# Side-chain swaps in an antibody against 5-hydroxyisourate hydrolase

The starting design is an antibody Fv modelled against the strands and loops of 5-hydroxyisourate hydrolase.

Target: MNTITTHVLDTAVGKPATGVSISLEQHGSNGWQPVSKGSTDADGRIKDLTPQGLGAGQYRLVADLASFFAASGRETLYASAQIDFVLPEQGGHYHLPFLISPWSWSTYRGS

Starting design: VH: QVQLVQSGAEVKKPGASVKVSCKASGYDFTFYSIHWVRQAPGQGLEWMGRINTYEGDTKYAPRLQDRVTMTRDTSTSTVYMELSSLRSEDTAVYYCARLGNVGQEDVDVWGQGTTVTVSS VL: DVVMTQSPLSLPVTLGQPASISCKSSQSLLSKYGYNALNWFQQRPGQSPRRLIYKASNRASGVPDRFSGSGSGTDFTLKISRVEAEDVGVYYCMQSLQSPYTFGQGTRLEIK

Folding the sequences together gives this model.
């Protein structure tokens, strides 16, 4: 079984992004379905995003950026940020963070 | 406990429509698609289609595509299947089922079935 | 559509003896993620169906270990190591690789 963690950093102010809604979704023959949801804590993290682990397949993390920036009165181009990824049958751990600002976001594979 | 409870038996005339409900309980309704499967008397299972309760999109078996409509109501955790222009060969037991997404197939949940009889 | 062909269609079995049901698909059921999207369902008389096997060889929750599935690609087998009285019913294979999902014709298992 695979495990996923994420971290959201607000790069415009150099601090963790608190209260970002994140959904973890799986794609299959039935389309996209949620597997886990959460909101980032004070440290910009979601504890136990994958409590039962994940099998092989296609997944995405979806972060609601529009609501986050609106809460602090900041205009943004982005509605959401999505990280599409594929998990193998062999178990592993994957850290997939969001680095966000109102007009730019990025991700990388951490550890 | 996870349950799917279907509406009661229907008797219809050829050319009419039927709408069968399937109410889900005991789980987060938007996490699983609902499939419809029918079985004519003495015959095998036929997949009719499914509705993704999260996005609302549908897929139908091609031979039923012009006559079947599936909808959902997230506020009542209920899925509906409507079959129009009924024919005698539509006489069957209609099941709704939560078949699980990939990686969640170890548990399936079926409704009790709804008998639809089409006769003149 | 993917055509699923079961054999035999009628399977009389003596209690305590093994049973084997074949399912062949008209095209490969191997997904791009490395699993076979082949399912086995049981329907006891007067009941709704229930899944026995998923991904060709995985037993569903609560299914006795006398049931096993095997095969890959286009050829799949369901085996019952020792048939019990409660195993009477109709067995269906189903592919879930692509829409429309399709069932085999069913295999009626009876105690002789």
């Amino acid at each position: 079984m695979n495990t996923i963690t994420t971290h959201v950093l607000d790069t415009a102010v150099g601090k963790p992004a608190t209260g970002v809604s994140i959904s973890l979704e799986q794609h299959g023959s039935n389309g996209w379905q949620p597997v886990s949801k959460g909101s980032t804590d004070a440290d910009g993290r979601i504890k136990d995003l994958t409590p039962q682990g994940l099998g092989a397949g296609q997944y995405r993390l979806v972060a609601d950026l529009a609501s986050f920036f609106a809460a602090s009165g900041r205009e943004t181009l982005y509605a959401s940020a999505q990280i599409d990824f594929v998990l193998p049958e062999q178990g592993g751990h994957y850290h997939l963070p969001f680095l966000i600002s109102p007009w730019s976001w990025s991700t990388y594979r951490g550890s | 406990q996870v349950q799917l409870v279907q509406s009661g038996a229907e008797v219809k005339k050829p050319g009419a429509s039927v709408k069968v409900s399937c109410k889900a309980s005991g789980y987060d309704f938007t996490f699983y698609s609902i499939h419809w499967v029918r079985q004519a008397p003495g015959q095998g299972l036929e997949w009719m289609g499914r509705i993704n309760t999260y996005e609302g999109d549908t897929k139908y078996a091609p031979r039923l595509q012009d006559r079947v409509t599936m909808t959902r109501d997230t506020s009542t955790s209920t899925v509906y299947m409507e079959l129009s222009s009924l024919r005698s060969e539509d006489t069957a037991v209609y099941y709704c089922a939560r078949l699980g997404n990939v990686g969640q197939e170890d548990v399936d949940v079926w409704g009790q079935g709804t008998t639809v009889t089409v006769s003149s | 559509d993917v055509v699923m062909t079961q054999s035999p269609l009628s399977l009389p079995v003596t209690l305590g003896q093994p049973a084997s049901i074949s399912c062949k698909s008209s095209q490969s059921l191997l997904s791009k993620y490395g699993y076979n999207a082949l399912n086995w369902f049981q329907q006891r008389p007067g009941q709704s169906p229930r899944r026995l096997i998923y991904k060709a060889s995985n037993r569903a929750s609560g299914v006795p270990d006398r049931f096993s599935g095997s095969g890959s690609g286009t050829d799949f087998t369901l085996k019952i190591s020792r048939v019990e009285a409660e195993d009477v019913g109709v067995y269906y294979c189903m592919q879930s690789l692509q829409s429309p999902y399709t069932f085999g014709q069913g295999t009626r298992l009876e105690i002789k």

Antibody residues carry H: for the heavy chain or L: for the light chain, target residues have no prefix, and numbering is sequential along each chain. CDR-H1 and CDR-H2 sit on the target's Asn30 loop and the strand from Trp32 to Lys37, while CDR-H3 reaches Gln26. The light chain meets Ser29 and a patch of Gly57, Gln58 and Val86.

All structures and outcomes here are computed rather than measured, so real binding may differ. Each trial makes one swap in the baseline, the best design so far.

## Trial 1: H:S33G

H:Ser33 in CDR-H1 rests against Asn30 and hydrogen-bonds to Gln33. Does glycine leave predicted binding better or worse than the baseline's?

Prediction: Worse. The variant has no reliable placement. Glycine removes the hydroxyl and frees the backbone, either of which could unsettle this contact. Serine stays.

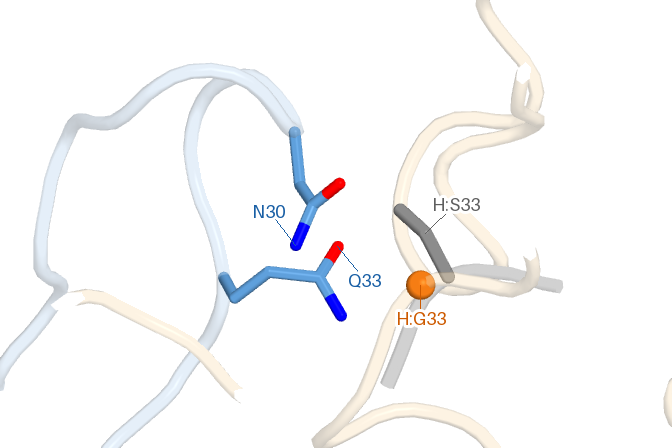
H:S33G beside Asn30 and Gln33, with the old side chain gray, the new residue orange and the target's residues blue. Only one of the repeated predictions is pictured each time, with dashes for its possible hydrogen bonds; a bond that most other predictions lack is treated as absent in the text.

## Trial 2: L:Y101Q

L:Tyr101 in CDR-L3 lies against Ser29 and hydrogen-bonds to it. With glutamine, is modelled binding tighter, looser or the same?

Prediction: About the same. Glutamine only grazes Ser29 and Asn30, which suggests that the tyrosine's contacts add little. The baseline is unchanged.

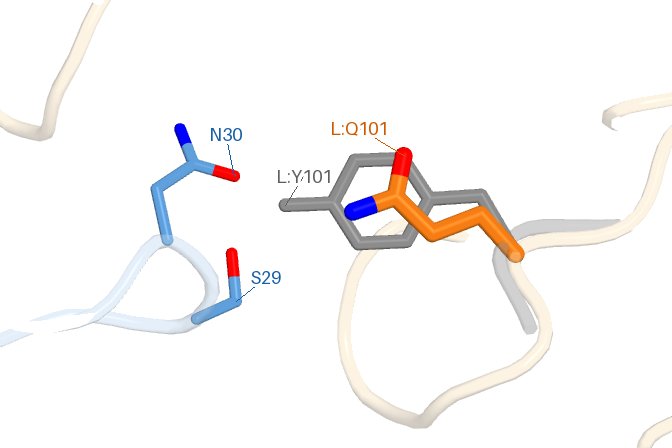
L:Y101Q near Ser29 and Asn30.

## Trial 3: H:Y54V

H:Tyr54 in CDR-H2 covers Glu25, Gln33 and Pro34 and hydrogen-bonds to Glu25. Is valine expected to enhance binding?

Prediction: No, binding is greatly diminished, and the complex becomes uncertain. Valine has no hydroxyl and is probably too short to replace a ring lying against Pro34. Tyrosine stays.

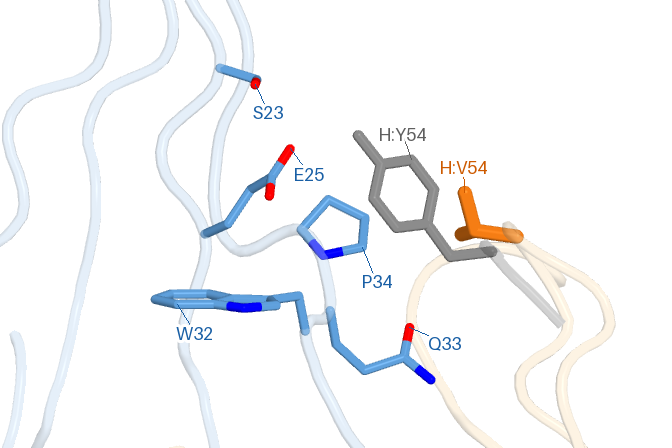
H:Y54V laid onto the baseline's pose, near Glu25, Gln33 and Pro34.

## Trial 4: H:S33N

Asparagine, also polar, replaces the serine that contacts Asn30 and Gln33. Is predicted binding better or worse?

Prediction: Worse, with no dependable pose. Since glycine also falls short, the site seems to need a hydrogen-bonding group of serine's size. The swap is dropped.

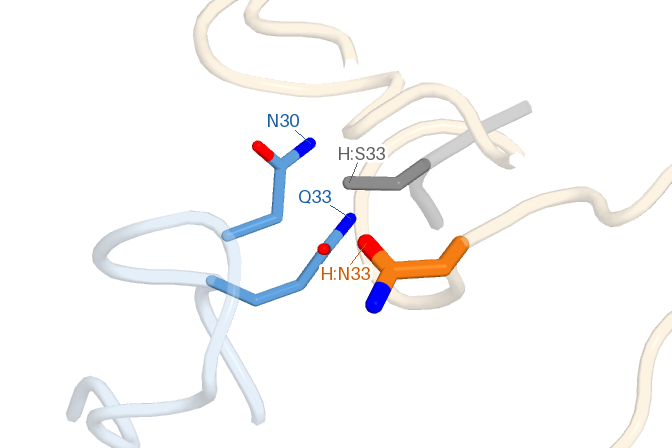
H:S33N beside Asn30 and Gln33.

## Trial 5: H:N52M

H:Asn52 in CDR-H2 hydrogen-bonds to Gln33 and to the backbone of Asn30 and Trp32. What is the computed verdict on methionine: tighter, looser or the same?

Prediction: Much looser. The variant cannot be placed with confidence. A thioether is a poor substitute for an amide that both donates and accepts hydrogen bonds, so the target's backbone probably loses its partner. Asparagine stays.

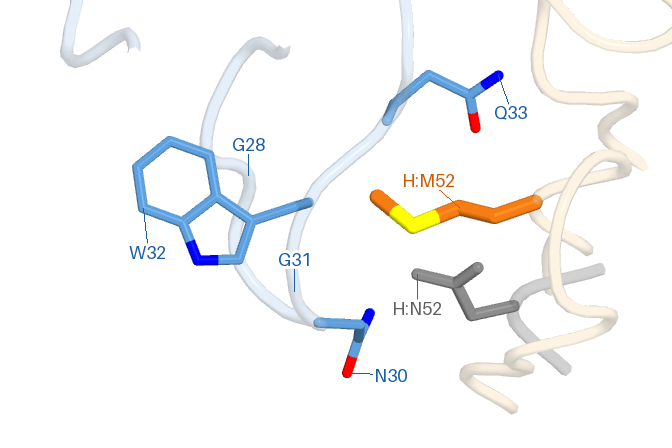
H:N52M among Asn30, Trp32 and Gln33.

## Trial 6: L:Y33S

L:Tyr33 in CDR-L1 spans Gly57, Gln58 and Val86, with a hydrogen bond to Gln58. Does serine enhance predicted binding?

Prediction: No, binding is diminished, and the pose is in doubt. Serine keeps a hydroxyl but likely lacks the reach and surface to cover this patch. The baseline stands.

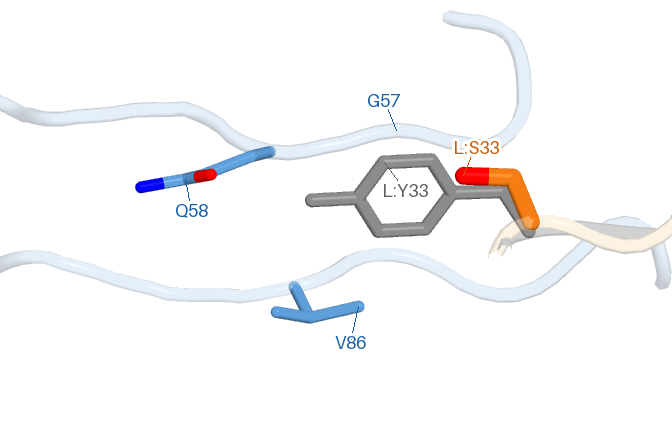
L:Y33S laid onto the baseline's pose, near Gly57, Gln58 and Val86.

## Trial 7: H:F31V

H:Phe31 in CDR-H1 lies along Pro34, Val35 and Lys37. Is valine expected to bind better or worse?

Prediction: Far worse. No convincing arrangement emerges. Both side chains are hydrophobic, so what matters is probably the ring's ability to span several residues of the strand. Phenylalanine stays.

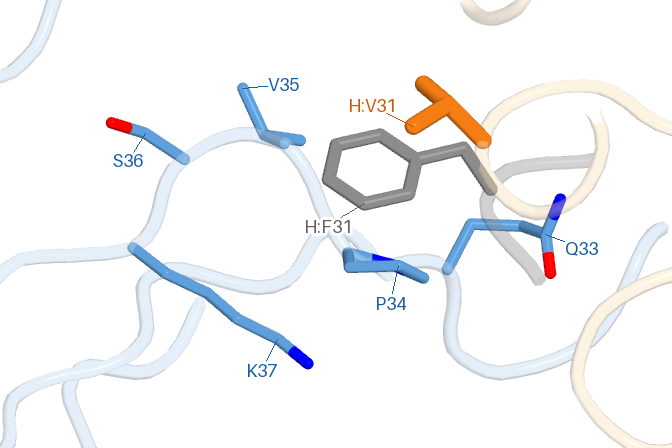
H:F31V along the strand from Gln33 to Lys37.

## Trial 8: H:N52L

Leucine is close in shape to the asparagine that bonds to Asn30, Trp32 and Gln33. Is modelled binding tighter, looser or the same?

Prediction: Much looser, again without a trustworthy pose. Neither flexible methionine nor similarly shaped leucine serves, which points to the amide's hydrogen bonds as the requirement. The swap is dropped.

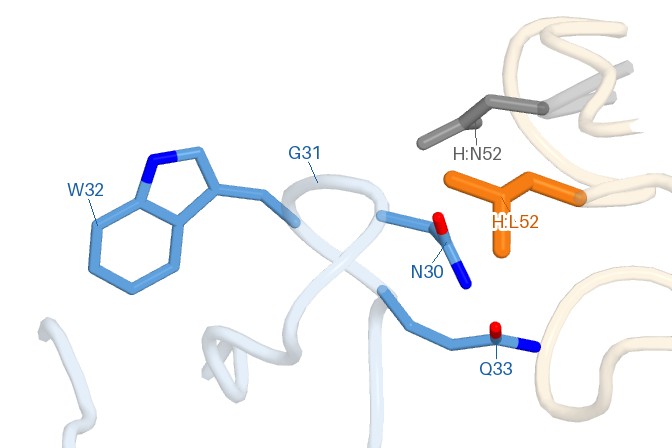
H:N52L beside Asn30, Gly31, Trp32 and Gln33.

## Trial 9: H:R50K

H:Arg50 in CDR-H2 leans on Asn30. Does lysine, with the same charge, enhance predicted binding?

Prediction: Yes, binding is enhanced, and H:R50K joins the baseline. Lysine keeps the Asn30 contact and hydrogen-bonds to Ser29. H:Phe31 now reaches Ser36, H:Thr53 bonds to Gln33, and H:Glu55 bonds to the backbone of Trp32. In exchange, H:Ser33 no longer rests on Asn30, and the bonds from H:Asn52 to Gln33 and H:Tyr54 to Glu25 disappear. An amine is slimmer than a guanidinium group and may let the heavy-chain loops settle more comfortably.

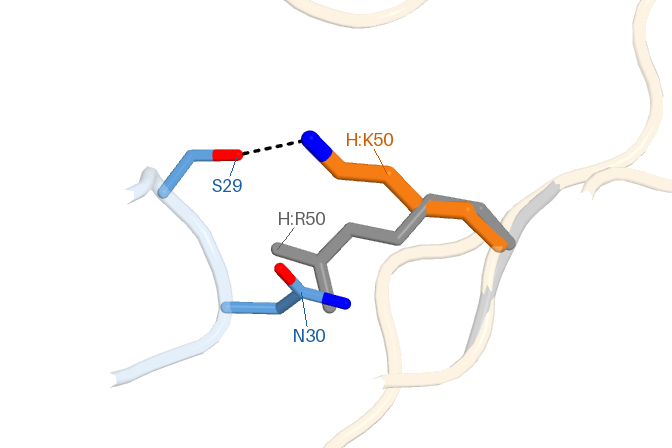
H:R50K near Ser29 and Asn30, with the old binder laid onto the new pose.

## Trial 10: H:S33Y

H:Ser33 now hydrogen-bonds to Gln33 through both side chain and backbone. Does tyrosine leave computed binding better or worse?

Prediction: Far worse, and the docking is uncertain. Tyrosine carries its hydroxyl on a large ring that probably crowds the Asn30 loop. Serine stays.

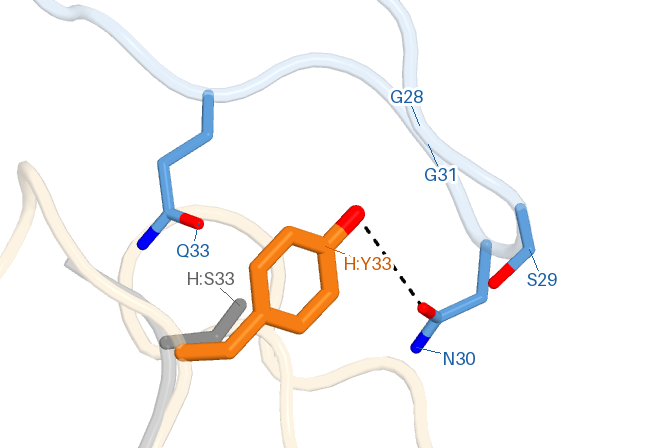
H:S33Y near Ser29, Asn30 and Gln33.

## Trial 11: L:Y35I

In the baseline, L:Tyr35 of CDR-L1 touches Ala56 and Glu89. With isoleucine, is predicted binding tighter, looser or the same?

Prediction: Looser. Isoleucine keeps Glu89 but loses Ala56, apparently being too short to bridge the two loop residues. The baseline stands.

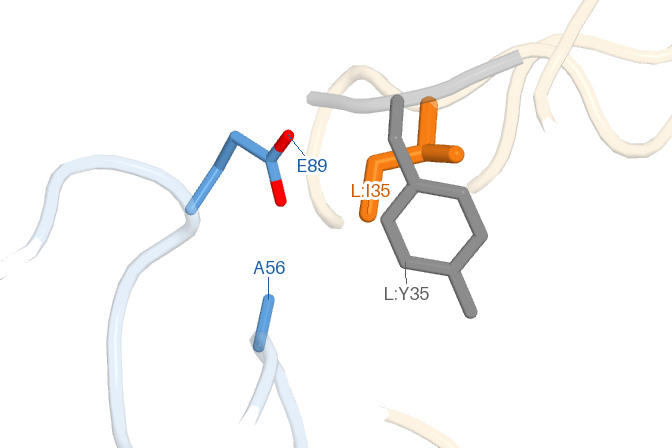
L:Y35I beside Ala56 and Glu89.

## Trial 12: L:S99D

L:Ser99 in CDR-L3 makes no consistent contact with the target. Is aspartate expected to enhance binding?

Prediction: Yes, binding is enhanced, and L:S99D is carried forward. Aspartate hydrogen-bonds to Ser29, likely because its carboxylate is a good acceptor with more reach than serine's hydroxyl. Nearby, Asn30 gains a hydrogen bond with H:Ser33 and loses one with the backbone of H:Asp57.

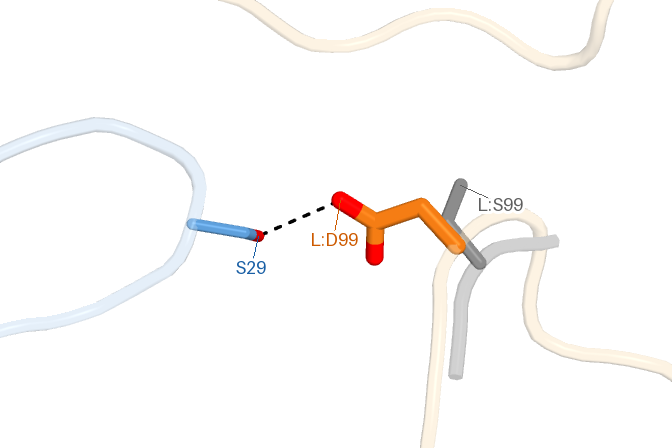
L:S99D beside Ser29.

## Trial 13: L:Y33H

L:Tyr33 now covers Ala56, Gly57 and Val86. Does histidine, another aromatic residue, make modelled binding better or worse?

Prediction: Worse. Histidine keeps Ala56 and Gly57, but its smaller ring seems unable to reach Val86. H:Ser33 also loses its bond to Asn30 and its backbone bond to Gln33, and H:Lys59 leaves Ser29, suggesting a shift across the interface. Tyrosine stays.

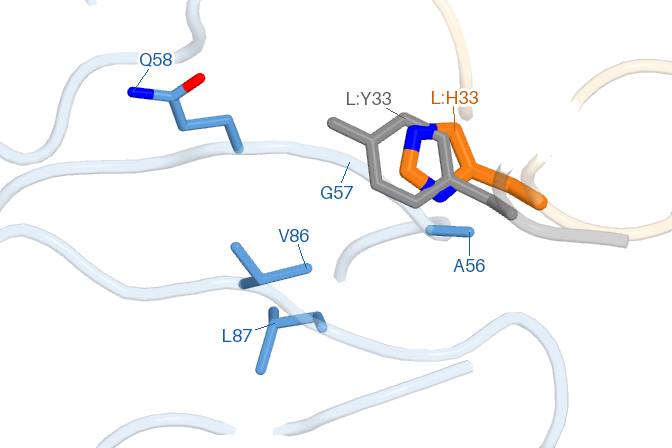
L:Y33H near Ala56, Gly57 and Val86.

## Trial 14: H:K50R

H:Lys50 bonds to Ser29 and rests on Asn30. With L:Asp99 now present, does restoring arginine give tighter, looser or the same predicted binding?

Prediction: Much looser. Arginine makes the same contacts, so these do not explain the result. Elsewhere, H:Phe31 loses Ser36, and H:Ser33 loses its Asn30 bond and its backbone bond to Gln33, although H:Tyr54 gains contact with Gln33 and the H:Asp57 backbone bonds to Asn30. The bulkier group may displace its neighbors. Lysine stays.

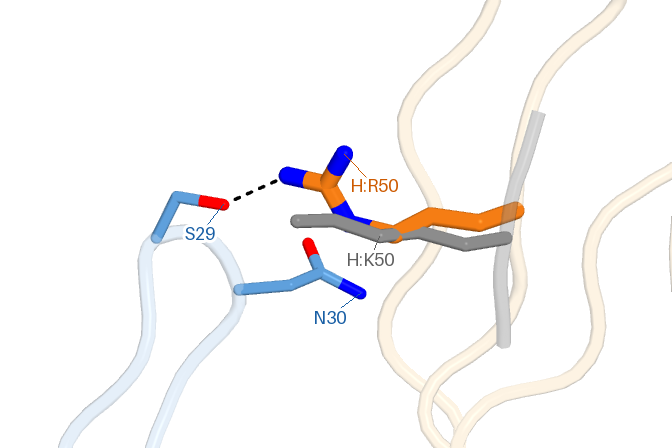
H:K50R beside Ser29 and Asn30.

## Trial 15: H:V102P

H:Val102 in CDR-H3 hydrogen-bonds to Gln26 through its backbone. Does proline enhance computed binding?

Prediction: Yes, binding is enhanced, and H:V102P joins the baseline. The Gln26 bond persists, while H:Gln104 gains contact with Met1 and a hydrogen bond to the backbone of Gly55. Proline restricts backbone rotation and may hold the loop in a shape that presents H:Gln104 to the target.

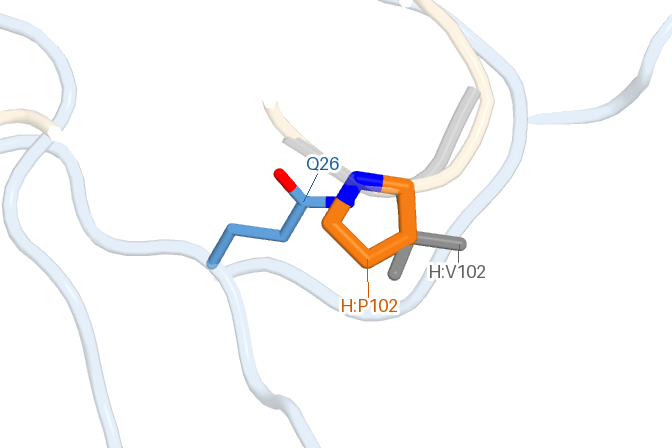
H:V102P beside Gln26.

## Trial 16: L:Y33A

Alanine replaces the tyrosine lying over Ala56, Gly57 and Val86. Is predicted binding better or worse?

Prediction: Far worse. Alanine merely brushes Ala56 and Glu89, and H:Lys59 loses Ser29. Together with serine and histidine, this suggests that the patch needs a large ring. The baseline stands.

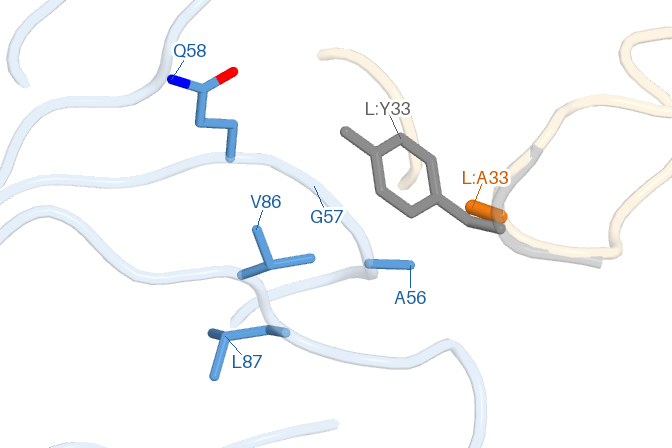
L:Y33A near Ala56, Gly57 and Val86.

## Trial 17: H:P102Y

H:Pro102 holds Gln26 through a backbone hydrogen bond. What is the modelled verdict on tyrosine: tighter, looser or the same?

Prediction: Looser. The Gln26 bond survives, but H:Gln104 loses its bond to the Gly55 backbone. Valine, proline and tyrosine all make the same direct contact, so proline's advantage probably lies in loop shape. Proline stays.

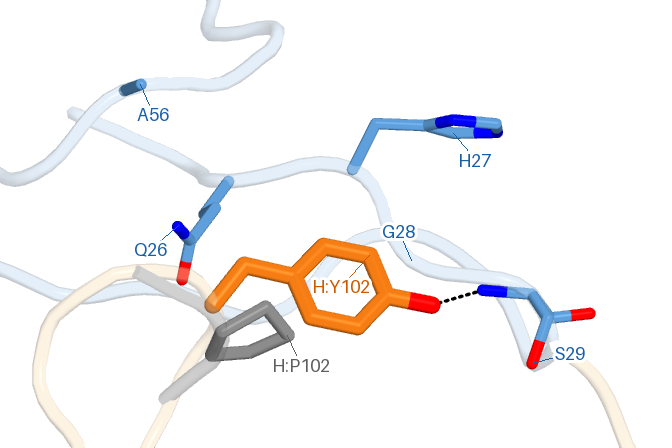
H:P102Y near Gln26, His27 and Ala56.

## The resulting design and what the target wants

The best design combines H:R50K, L:S99D and H:V102P. It is predicted to bind far better than the starting design, and its interface is modelled with confidence.

Final design: VH: QVQLVQSGAEVKKPGASVKVSCKASGYDFTFYSIHWVRQAPGQGLEWMGKINTYEGDTKYAPRLQDRVTMTRDTSTSTVYMELSSLRSEDTAVYYCARLGNPGQEDVDVWGQGTTVTVSS VL: DVVMTQSPLSLPVTLGQPASISCKSSQSLLSKYGYNALNWFQQRPGQSPRRLIYKASNRASGVPDRFSGSGSGTDFTLKISRVEAEDVGVYYCMQSLQDPYTFGQGTRLEIK

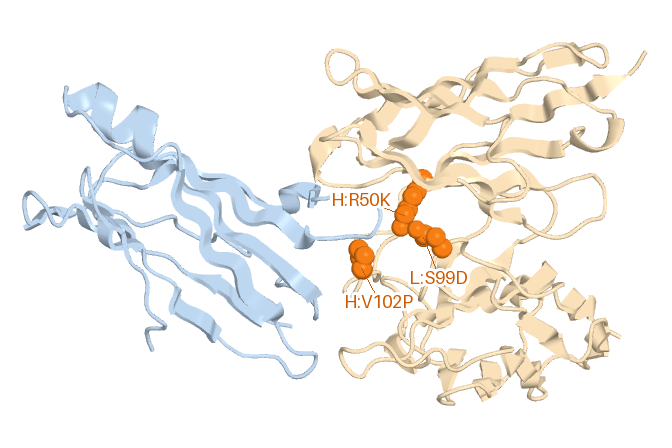
The final complex, with the target pale blue, the binder pale orange and the side chains that differ from the start as orange spheres.

Around the target's Ser29 to Gln33, the predictions favor closely fitted polar side chains: a small hydroxyl at H:Ser33, an amide at H:Asn52, lysine's amine at H:Lys50 and a carboxylate at L:Asp99. Nearby L:Tyr101 is less demanding, accepting glutamine with little change.

On either side, they favor large aromatic rings: H:Phe31 and H:Tyr54 on the Pro34 strand, L:Tyr33 over Ala56, Gly57 and Val86, and L:Tyr35 between Ala56 and Glu89. In CDR-H3 they favor H:Pro102, probably because it positions H:Gln104.

The predictions argue against shrinking those four rings, making H:Asn52 hydrophobic, removing or enlarging the H:Ser33 side chain, and treating arginine as interchangeable with H:Lys50.